Biochemist: The target is an MGMT family protein from Thermoprotei.

Target sequence: MARRSIGAEAIEEAVYILLMLIPLGRVTTYSSLARTLGISPRTVGRILSRNRNIVVIPCHRVVMRDGRIGGYTPGGVGIKKRLLELEGVRFRGDRVDPGCVIDIAEMLGVGRRSRAPNI

Starting binder: MSSREETRKQFEKDKEEYKEADQEVVEVIRRMRKNGDSSLEELIRLLKELKEKQKKFKKSIFAVLEEEESQ

Structure prediction before any mutation:
């Protein structure tokens, strides 16, 4: 039995489920997802790049800790920014407005209130 | 109604339906955290409904993007 294969598939599915939980008009960070699942941000990035169902599984809603939007395999940074704008995400230049950023771990846990209470 | 106006109307409709489904999922998660209640079946159902709204939204948001490129 290939336990390693099952474990990797489960982590990938968990990332995709967490992505679906990011509300419209919000973003989260690679580090927030990584912390939630106990994996590295680099592993999160790798899993996101394998997303076969873009927009439906909203990998475009994952940005860097400082609000830079980074890469987006289908269509590049410009498409990612425009998708986020149409969804209602606000920008300060090329960075997402901090008020649009959620900490996914806080949303799922019993942590303190976030600085962006909208959902 | 122009084709552009129809595209934007459909996008706004799909966006609103997505937002409503979104709120239902968030609310179920909040109840599960608060009560420890096993509402897993309800969460799975709501996630399936959310995914259907996301599929419609994907089509309409790309239609808007295509219009913007043709201007």
């Amino acid at each position: 039995m290939a336990r390693r294969s099952i474990g990797a598939e489960a982590i990938e599915e968990a990332v995709y489920i967490l992505l679906m939980l990011i509300p419209l008009g919000r973003v989260t960070t690679y580090s927030s997802l990584a912390r939630t699942l106990g994996i590295s941000p680099r592993t999160v990035g790798r899993i996101l790049s394998r997303n076969r169902n873009i927009v439906v599984i909203p990998c475009h809603r994952v940005v860097m800790r400082d609000g830079r939007i980074g890469g987006y395999t289908p269509g590049g940074v410009g498409i990612k920014k425009r998708l986020l704008e149409l969804e209602g995400v606000r920008f300060r230049g090329d960075r997402v407005d901090p008020g649009c950023v959620i900490d996914i771990a806080e949303m799922l846990g019993v942590g303190r209130r976030s600085r962006a209470p909208n959902i | 109604m122009s084709s552009r106006e129809e595209t934007r109307k459909q996008f706004e409709k799909d966006k609103e339906e997505y937002k409503e489904a979104d709120q239902e999922v968030v609310e179920v998660i909040r109840r599960m955290r608060k009560n420890g209640d096993s509402s897993l079946e309800e969460l799975i159902r709501l996630l399936k409904e959310l995914k259907e709204k996301q599929k419609k939204f994907k089509k309409s948001i790309f239609a808007v993007l295509e219009e913007e490129e043709s201007q």

Structural biologist: All structures and outcomes here are computed predictions, untested by experiment.

Biochemist: With the starting binder as the reference, what does Y18H/Q54L/F57H do?

Structural biologist: Binder Tyr18 touches target Leu24 and hydrogen-bonds to Arg61, Gln54 meets target Val56, and Phe57 lies against target Leu24 and Glu87. The design ranks far lower. It has no reliable placement on the target, so contacts cannot explain why.

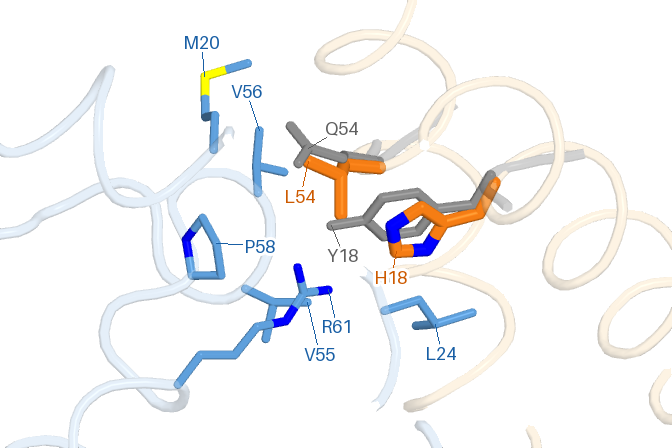
Q54L and Y18H near target Leu24, Val56 and Arg61, with old side chains gray, new ones orange and target residues blue. The close-ups each come from a single predicted structure, whose polar contacts are dashed; the discussion ignores those that don't recur across predictions.

Biochemist: What about K48A/F57Y/K58L?

Structural biologist: Binder Lys48 has no lasting contact, Phe57 touches target Leu24 and Glu87, and Lys58 lies along target Ile54, Val55 and Val56, hydrogen-bonding to the Ile54 backbone. Predicted binding is greatly reduced. The binder's position is uncertain, and no substitution can be singled out.

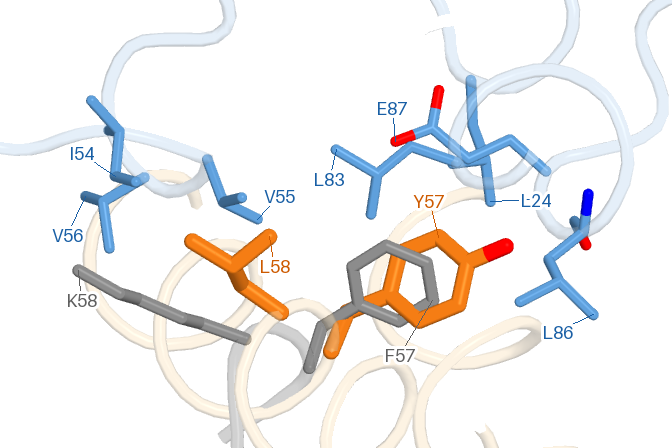
K58L and F57Y, overlaid on the reference pose, near target Leu24, Val55 and Glu87.

Biochemist: And D22S/Q54L/I61Q?

Structural biologist: Binder Asp22 touches target Pro23 and hydrogen-bonds to the Leu24 backbone, Gln54 meets target Val56, and Ile61 contacts target Leu83 and Leu86. This comes out far behind. The binder shifts: Ser22 only grazes the target, Leu54 meets target Met20, Val56 and Pro58, and Gln61 hydrogen-bonds to target Glu87 and the Leu83 backbone. Losing the aspartate's bond, or putting a polar group among leucines, may outweigh these gains.

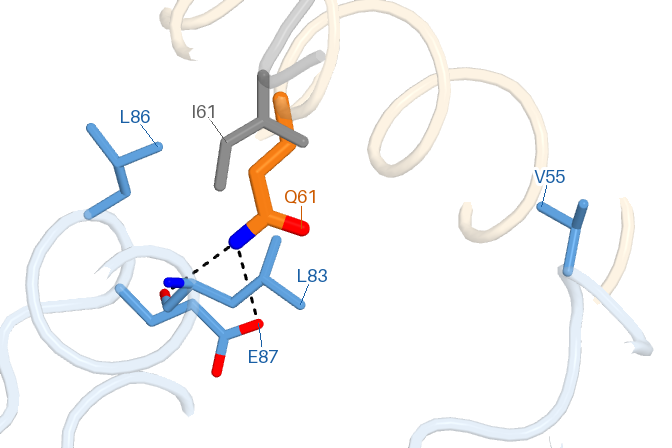
I61Q beside target Leu83, Leu86 and Glu87.

Biochemist: How does D22M/Q54E/I61Y fare?

Structural biologist: It replaces the same residues, which touch target Pro23, Leu24, Val56, Leu83 and Leu86. Predicted affinity falls sharply, with no dependable pose. Methionine cannot reproduce the aspartate's hydrogen bond, which may contribute.

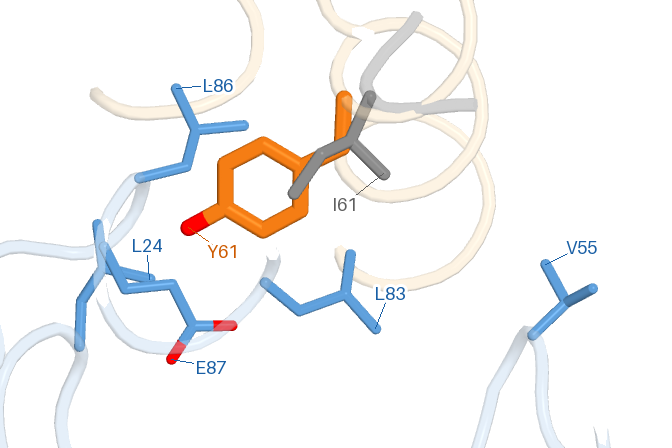
I61Y near target Leu83, Leu86 and Glu87.

Biochemist: What happens with Y18H/K58L/I61L?

Structural biologist: Binder Tyr18 contacts target Leu24 and Arg61, Lys58 the target's Ile54 to Val56 loop, and Ile61 target Leu83 and Leu86. The design ranks higher and becomes the reference. His18 keeps the tyrosine's contacts. Leu58 gives up the backbone bond but covers target Val55, Val56 and Pro58, while Leu61 touches both leucines and target Glu87. Binder Gln54 now hydrogen-bonds to the target's Met20 backbone. Leucine plausibly suits these largely nonpolar surfaces, though no substitution is isolated.

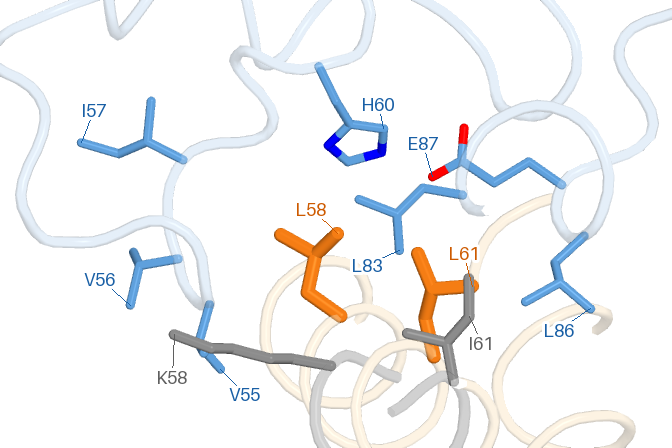
K58L and I61L with target Val55, Val56, Leu83 and Leu86.

Biochemist: And V26H/K55R/L65V?

Structural biologist: Binder Val26 has no consistent partner, Lys55 rests on target Val56, and Leu65 on target Ile79, Arg82 and Leu83. Predicted binding is improved, making this the reference. His26 hydrogen-bonds to the target's Leu21 backbone and touches its Pro23 and Met107, while Arg55 and Val65 make only glancing contact. Binder Lys15 regains a bond to the target's Leu86 backbone, absent in the previous reference, and Glu69 reaches target Ile79. The histidine's added foothold may explain the gain, but the substitutions come together.

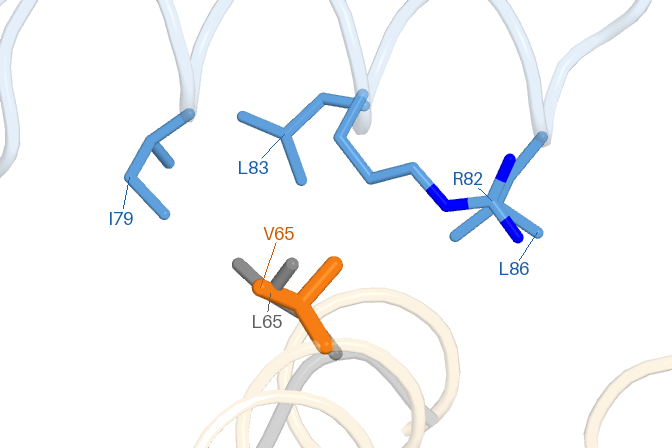
L65V beside target Ile79, Arg82, Leu83 and Leu86.

Biochemist: What does G36E/F57H/F62Y do?

Structural biologist: Binder Gly36 sits in a loop without stable target contact, Phe57 touches target Leu24 and Glu87, and Phe62 target Ile54, Val55 and Leu83. The design ranks much lower. Glu36 finds no partner and Tyr62 keeps the old ones, but His57 loses target Glu87, and binder His18 loses target Leu24 and Arg61. A smaller, more polar ring at 57 may unsettle that region.

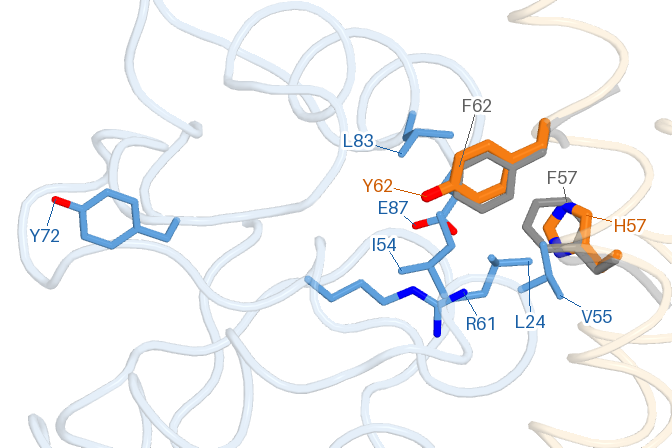
F62Y and F57H near target Leu24, Ile54, Leu83 and Glu87.

Biochemist: How about K19N/F62Y/E69Q?

Structural biologist: Binder Lys19 touches target Leu24, Phe62 target Ile54, Val55 and Leu83, and Glu69 target Ile79. Predicted binding is essentially unchanged, so the reference stays. Asn19 and Gln69 retain those contacts, and Tyr62 loses only Val55. Tyrosine seems tolerable here, which points toward F57H in the preceding design.

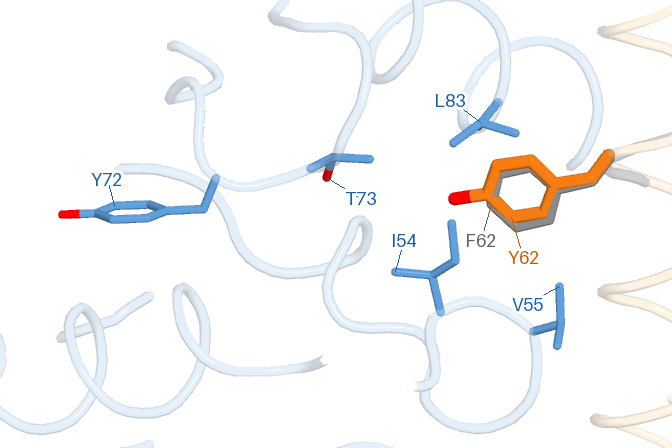
F62Y with target Ile54, Val55 and Leu83.

Biochemist: And F11S/K15D/K19R?

Structural biologist: Binder Phe11 leans on target Leu86, Lys15 bonds to that residue's backbone, and Lys19 touches target Leu24. Predicted affinity falls steeply, and no clear pose emerges. Serine offers little nonpolar surface, and Asp15 might repel target Glu87.

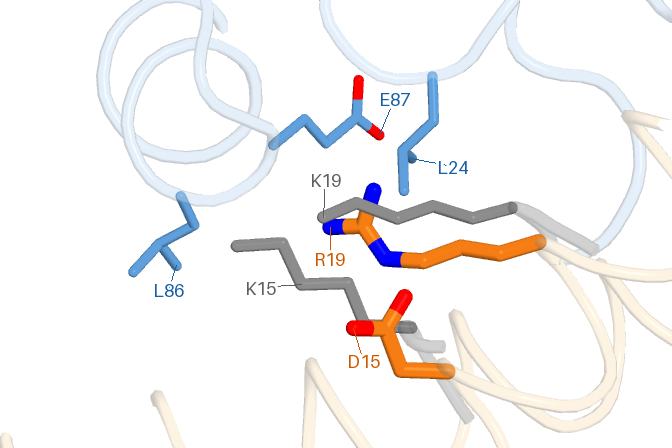
K15D and K19R near target Leu24, Leu86 and Glu87.

Biochemist: What comes of K15F/L50W/V64F?

Structural biologist: Binder Lys15 and Val64 both contact target Leu86, while Leu50 brushes target Met20. The design comes out far behind, with its placement unresolved. The bulky rings may crowd the interface.

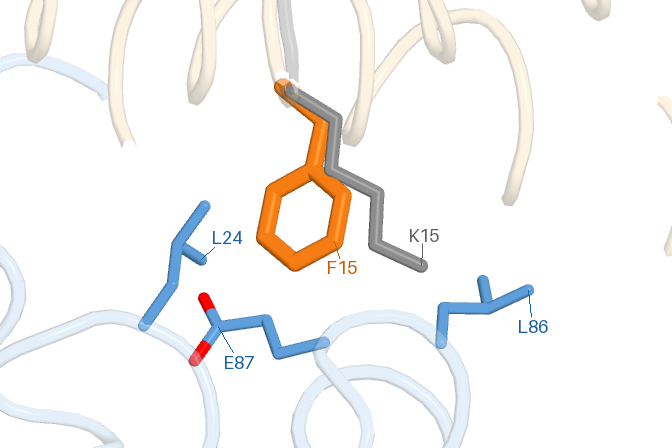
K15F, overlaid on the reference pose, near target Leu24, Leu86 and Glu87.

Biochemist: What about D22N/F57T/L58E?

Structural biologist: Binder Asp22 contacts target Pro23 and Leu24, Phe57 target Leu24 and Glu87, and Leu58 target Val55, Val56 and Pro58. Predicted binding is severely reduced. Without a trustworthy pose, I can only suspect the lost ring, the neutralized aspartate or a carboxylate facing valines.

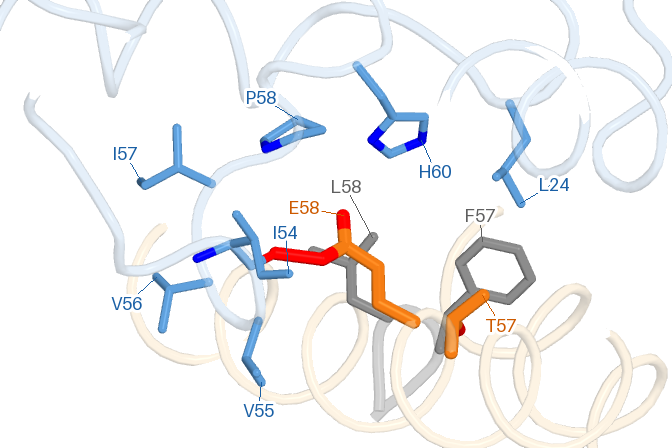
L58E and F57T near target Leu24, Val55, Val56 and Pro58.

Biochemist: How does R33A/Q54L/F62Y compare?

Structural biologist: Binder Arg33 hydrogen-bonds to the backbones of target Glu106 and Met107 and touches Leu108 and Gly109. Gln54 bonds to target Met20, and Phe62 meets target Ile54, Val55 and Leu83. This ranks lower. Ala33 reaches only target Gly109, Leu54 touches target Met20 and Pro58, and Tyr62 loses target Val55. Since F62Y seems tolerated, the lost hydrogen bonds are the likelier cost.

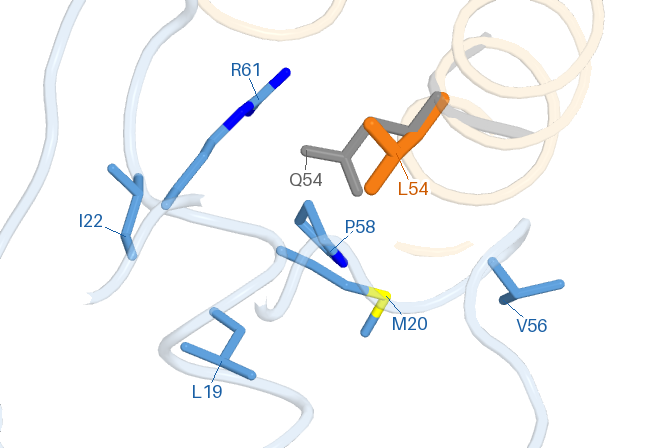
Q54L beside target Met20, Val56 and Pro58.

Biochemist: And V25I/Q54N/F57Y?

Structural biologist: Binder Val25 grazes target Leu21, Gln54 bonds to target Met20, and Phe57 touches target Leu24 and Glu87. It comes out far behind in the prediction. Ile25 settles against target Leu21, Asn54 bonds to the target's Val56 backbone, and Tyr57 to target Glu87, yet binder Arg33 loses its backbone bonds. Accommodating the new contacts may strain the fit elsewhere.

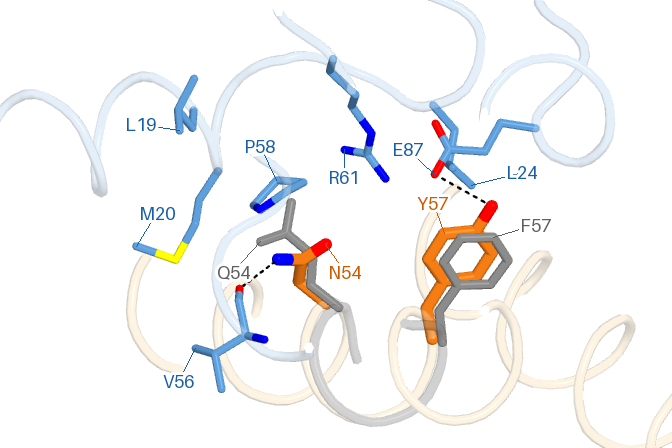
Q54N and F57Y with target Met20, Leu24, Val56 and Glu87.

Biochemist: What does H18Y/Q54L/L61M do?

Structural biologist: Binder His18 contacts target Leu24 and Arg61, Gln54 target Met20, and Leu61 target Leu83, Leu86 and Glu87. The design ranks about level, and the reference stays. Tyr18 and Met61 preserve those contacts, while Leu54 lies against target Met20 and Pro58. The glutamine's bond looks dispensable, suggesting that R33A accounts for the drop with R33A/Q54L/F62Y.

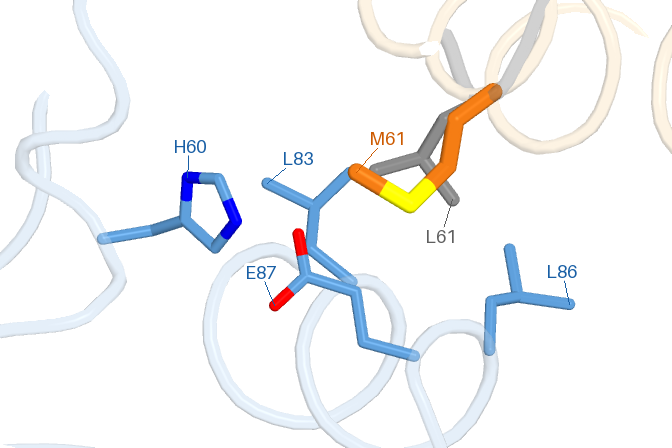
L61M beside target Leu83, Leu86 and Glu87.

Biochemist: How about K15R/K51A/Q54K?

Structural biologist: Binder Lys15 bonds to target Leu86, while Lys51 and Gln54 touch target Met20. Predicted affinity falls a long way, with no settled pose. Lys54 might sit poorly near target Arg61, but that is conjecture.

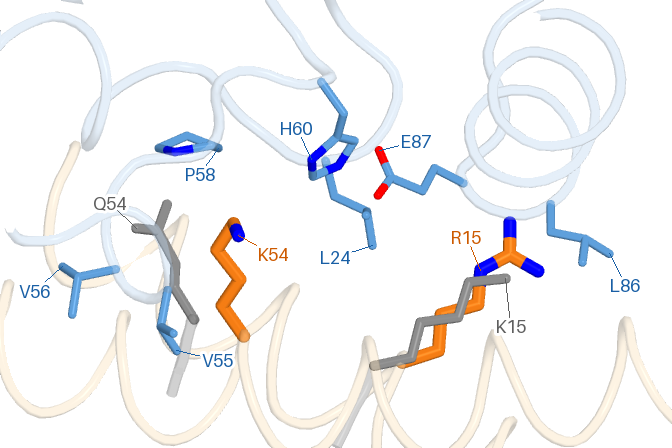
Q54K and K15R near target Val56, Pro58, Leu86 and Glu87.

Biochemist: And Q54V/F57D/L58I?

Structural biologist: Binder Gln54 meets target Met20, Phe57 target Leu24 and Glu87, and Leu58 target Val55, Val56 and Pro58. The design ranks far lower and cannot be placed reliably. Asp57 may repel target Glu87, and beta-branched valine and isoleucine may weaken the helix.

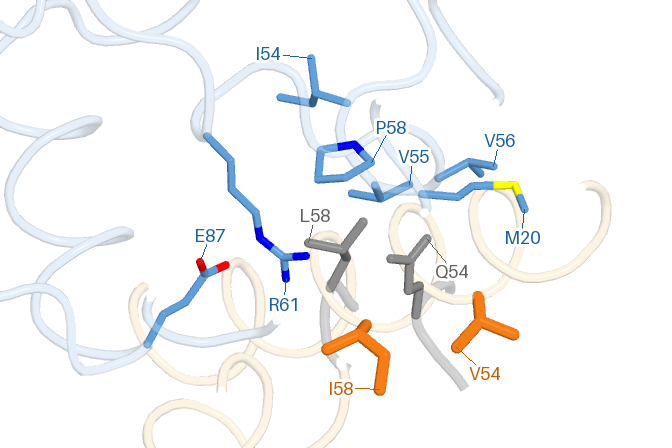
L58I and Q54V, overlaid on the reference pose, near target Met20, Val56 and Pro58.

Biochemist: What happens with D22S/L58Q/F62H?

Structural biologist: Binder Asp22 holds target Pro23 and Leu24, Leu58 covers target Val55, Val56 and Pro58, and Phe62 target Ile54, Val55 and Leu83. Predicted binding is greatly reduced. Gln58 adds bonds to the backbones of target Val55 and Ile57, but Ser22 only skims target Pro23, His62 keeps just target Leu83, and binder Lys15 and His18 lose their hydrogen bonds. The new bonds apparently cannot repay those losses.

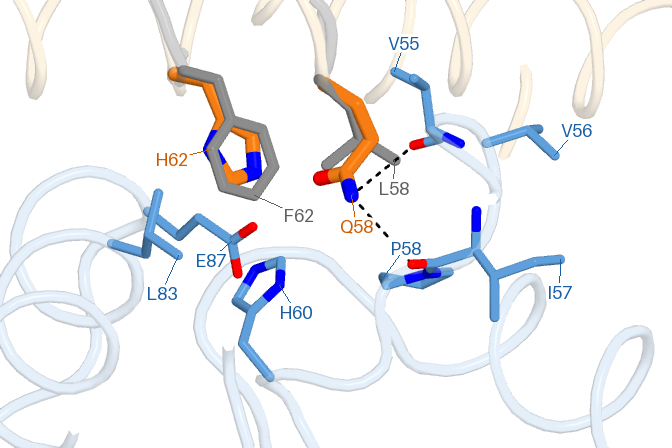
L58Q and F62H with target Val55, Ile57 and Leu83.

Biochemist: Which design is best overall?

Structural biologist: The reference carrying Y18H/V26H/K55R/K58L/I61L/L65V, which ranks higher than the start and has a confidently predicted interface.

Its sequence: MSSREETRKQFEKDKEEHKEADQEVHEVIRRMRKNGDSSLEELIRLLKELKEKQRKFLKSLFAVVEEEESQ

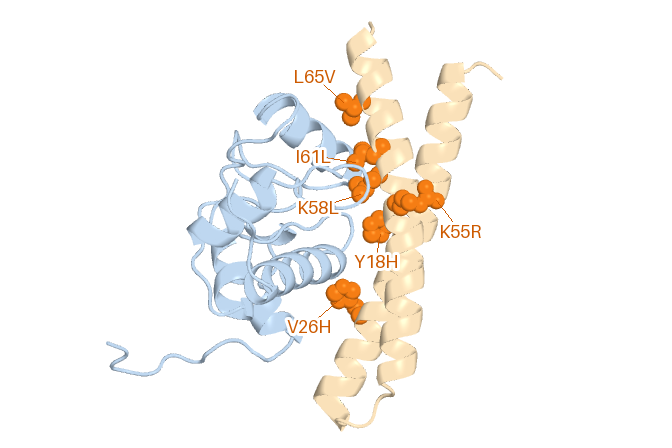
The final complex, with the target pale blue, the binder pale orange and side chains that differ from the start as orange spheres.

Biochemist: What does this target want from a binder?

Structural biologist: The predictions favor a nonpolar face on the binder's second helix: Phe57 against target Leu24 and Glu87, Leu58 on target Val55, Val56 and Pro58, leucine or methionine at 61 against target Leu83 and Leu86, and phenylalanine or tyrosine at 62. On the first helix, they favor hydrogen bonds to the target's backbone from Lys15, Asp22, His26 and Arg33, with histidine or tyrosine at 18 reaching target Arg61. Binder position 54 accepts glutamine or leucine.

They disfavor replacing binder Lys15, Asp22 or Phe57, or putting glutamate or glutamine at 58. Every such design ranks far lower, though always with other substitutions present. Extra hydrogen bonds do not appear to help when established contacts are lost in exchange.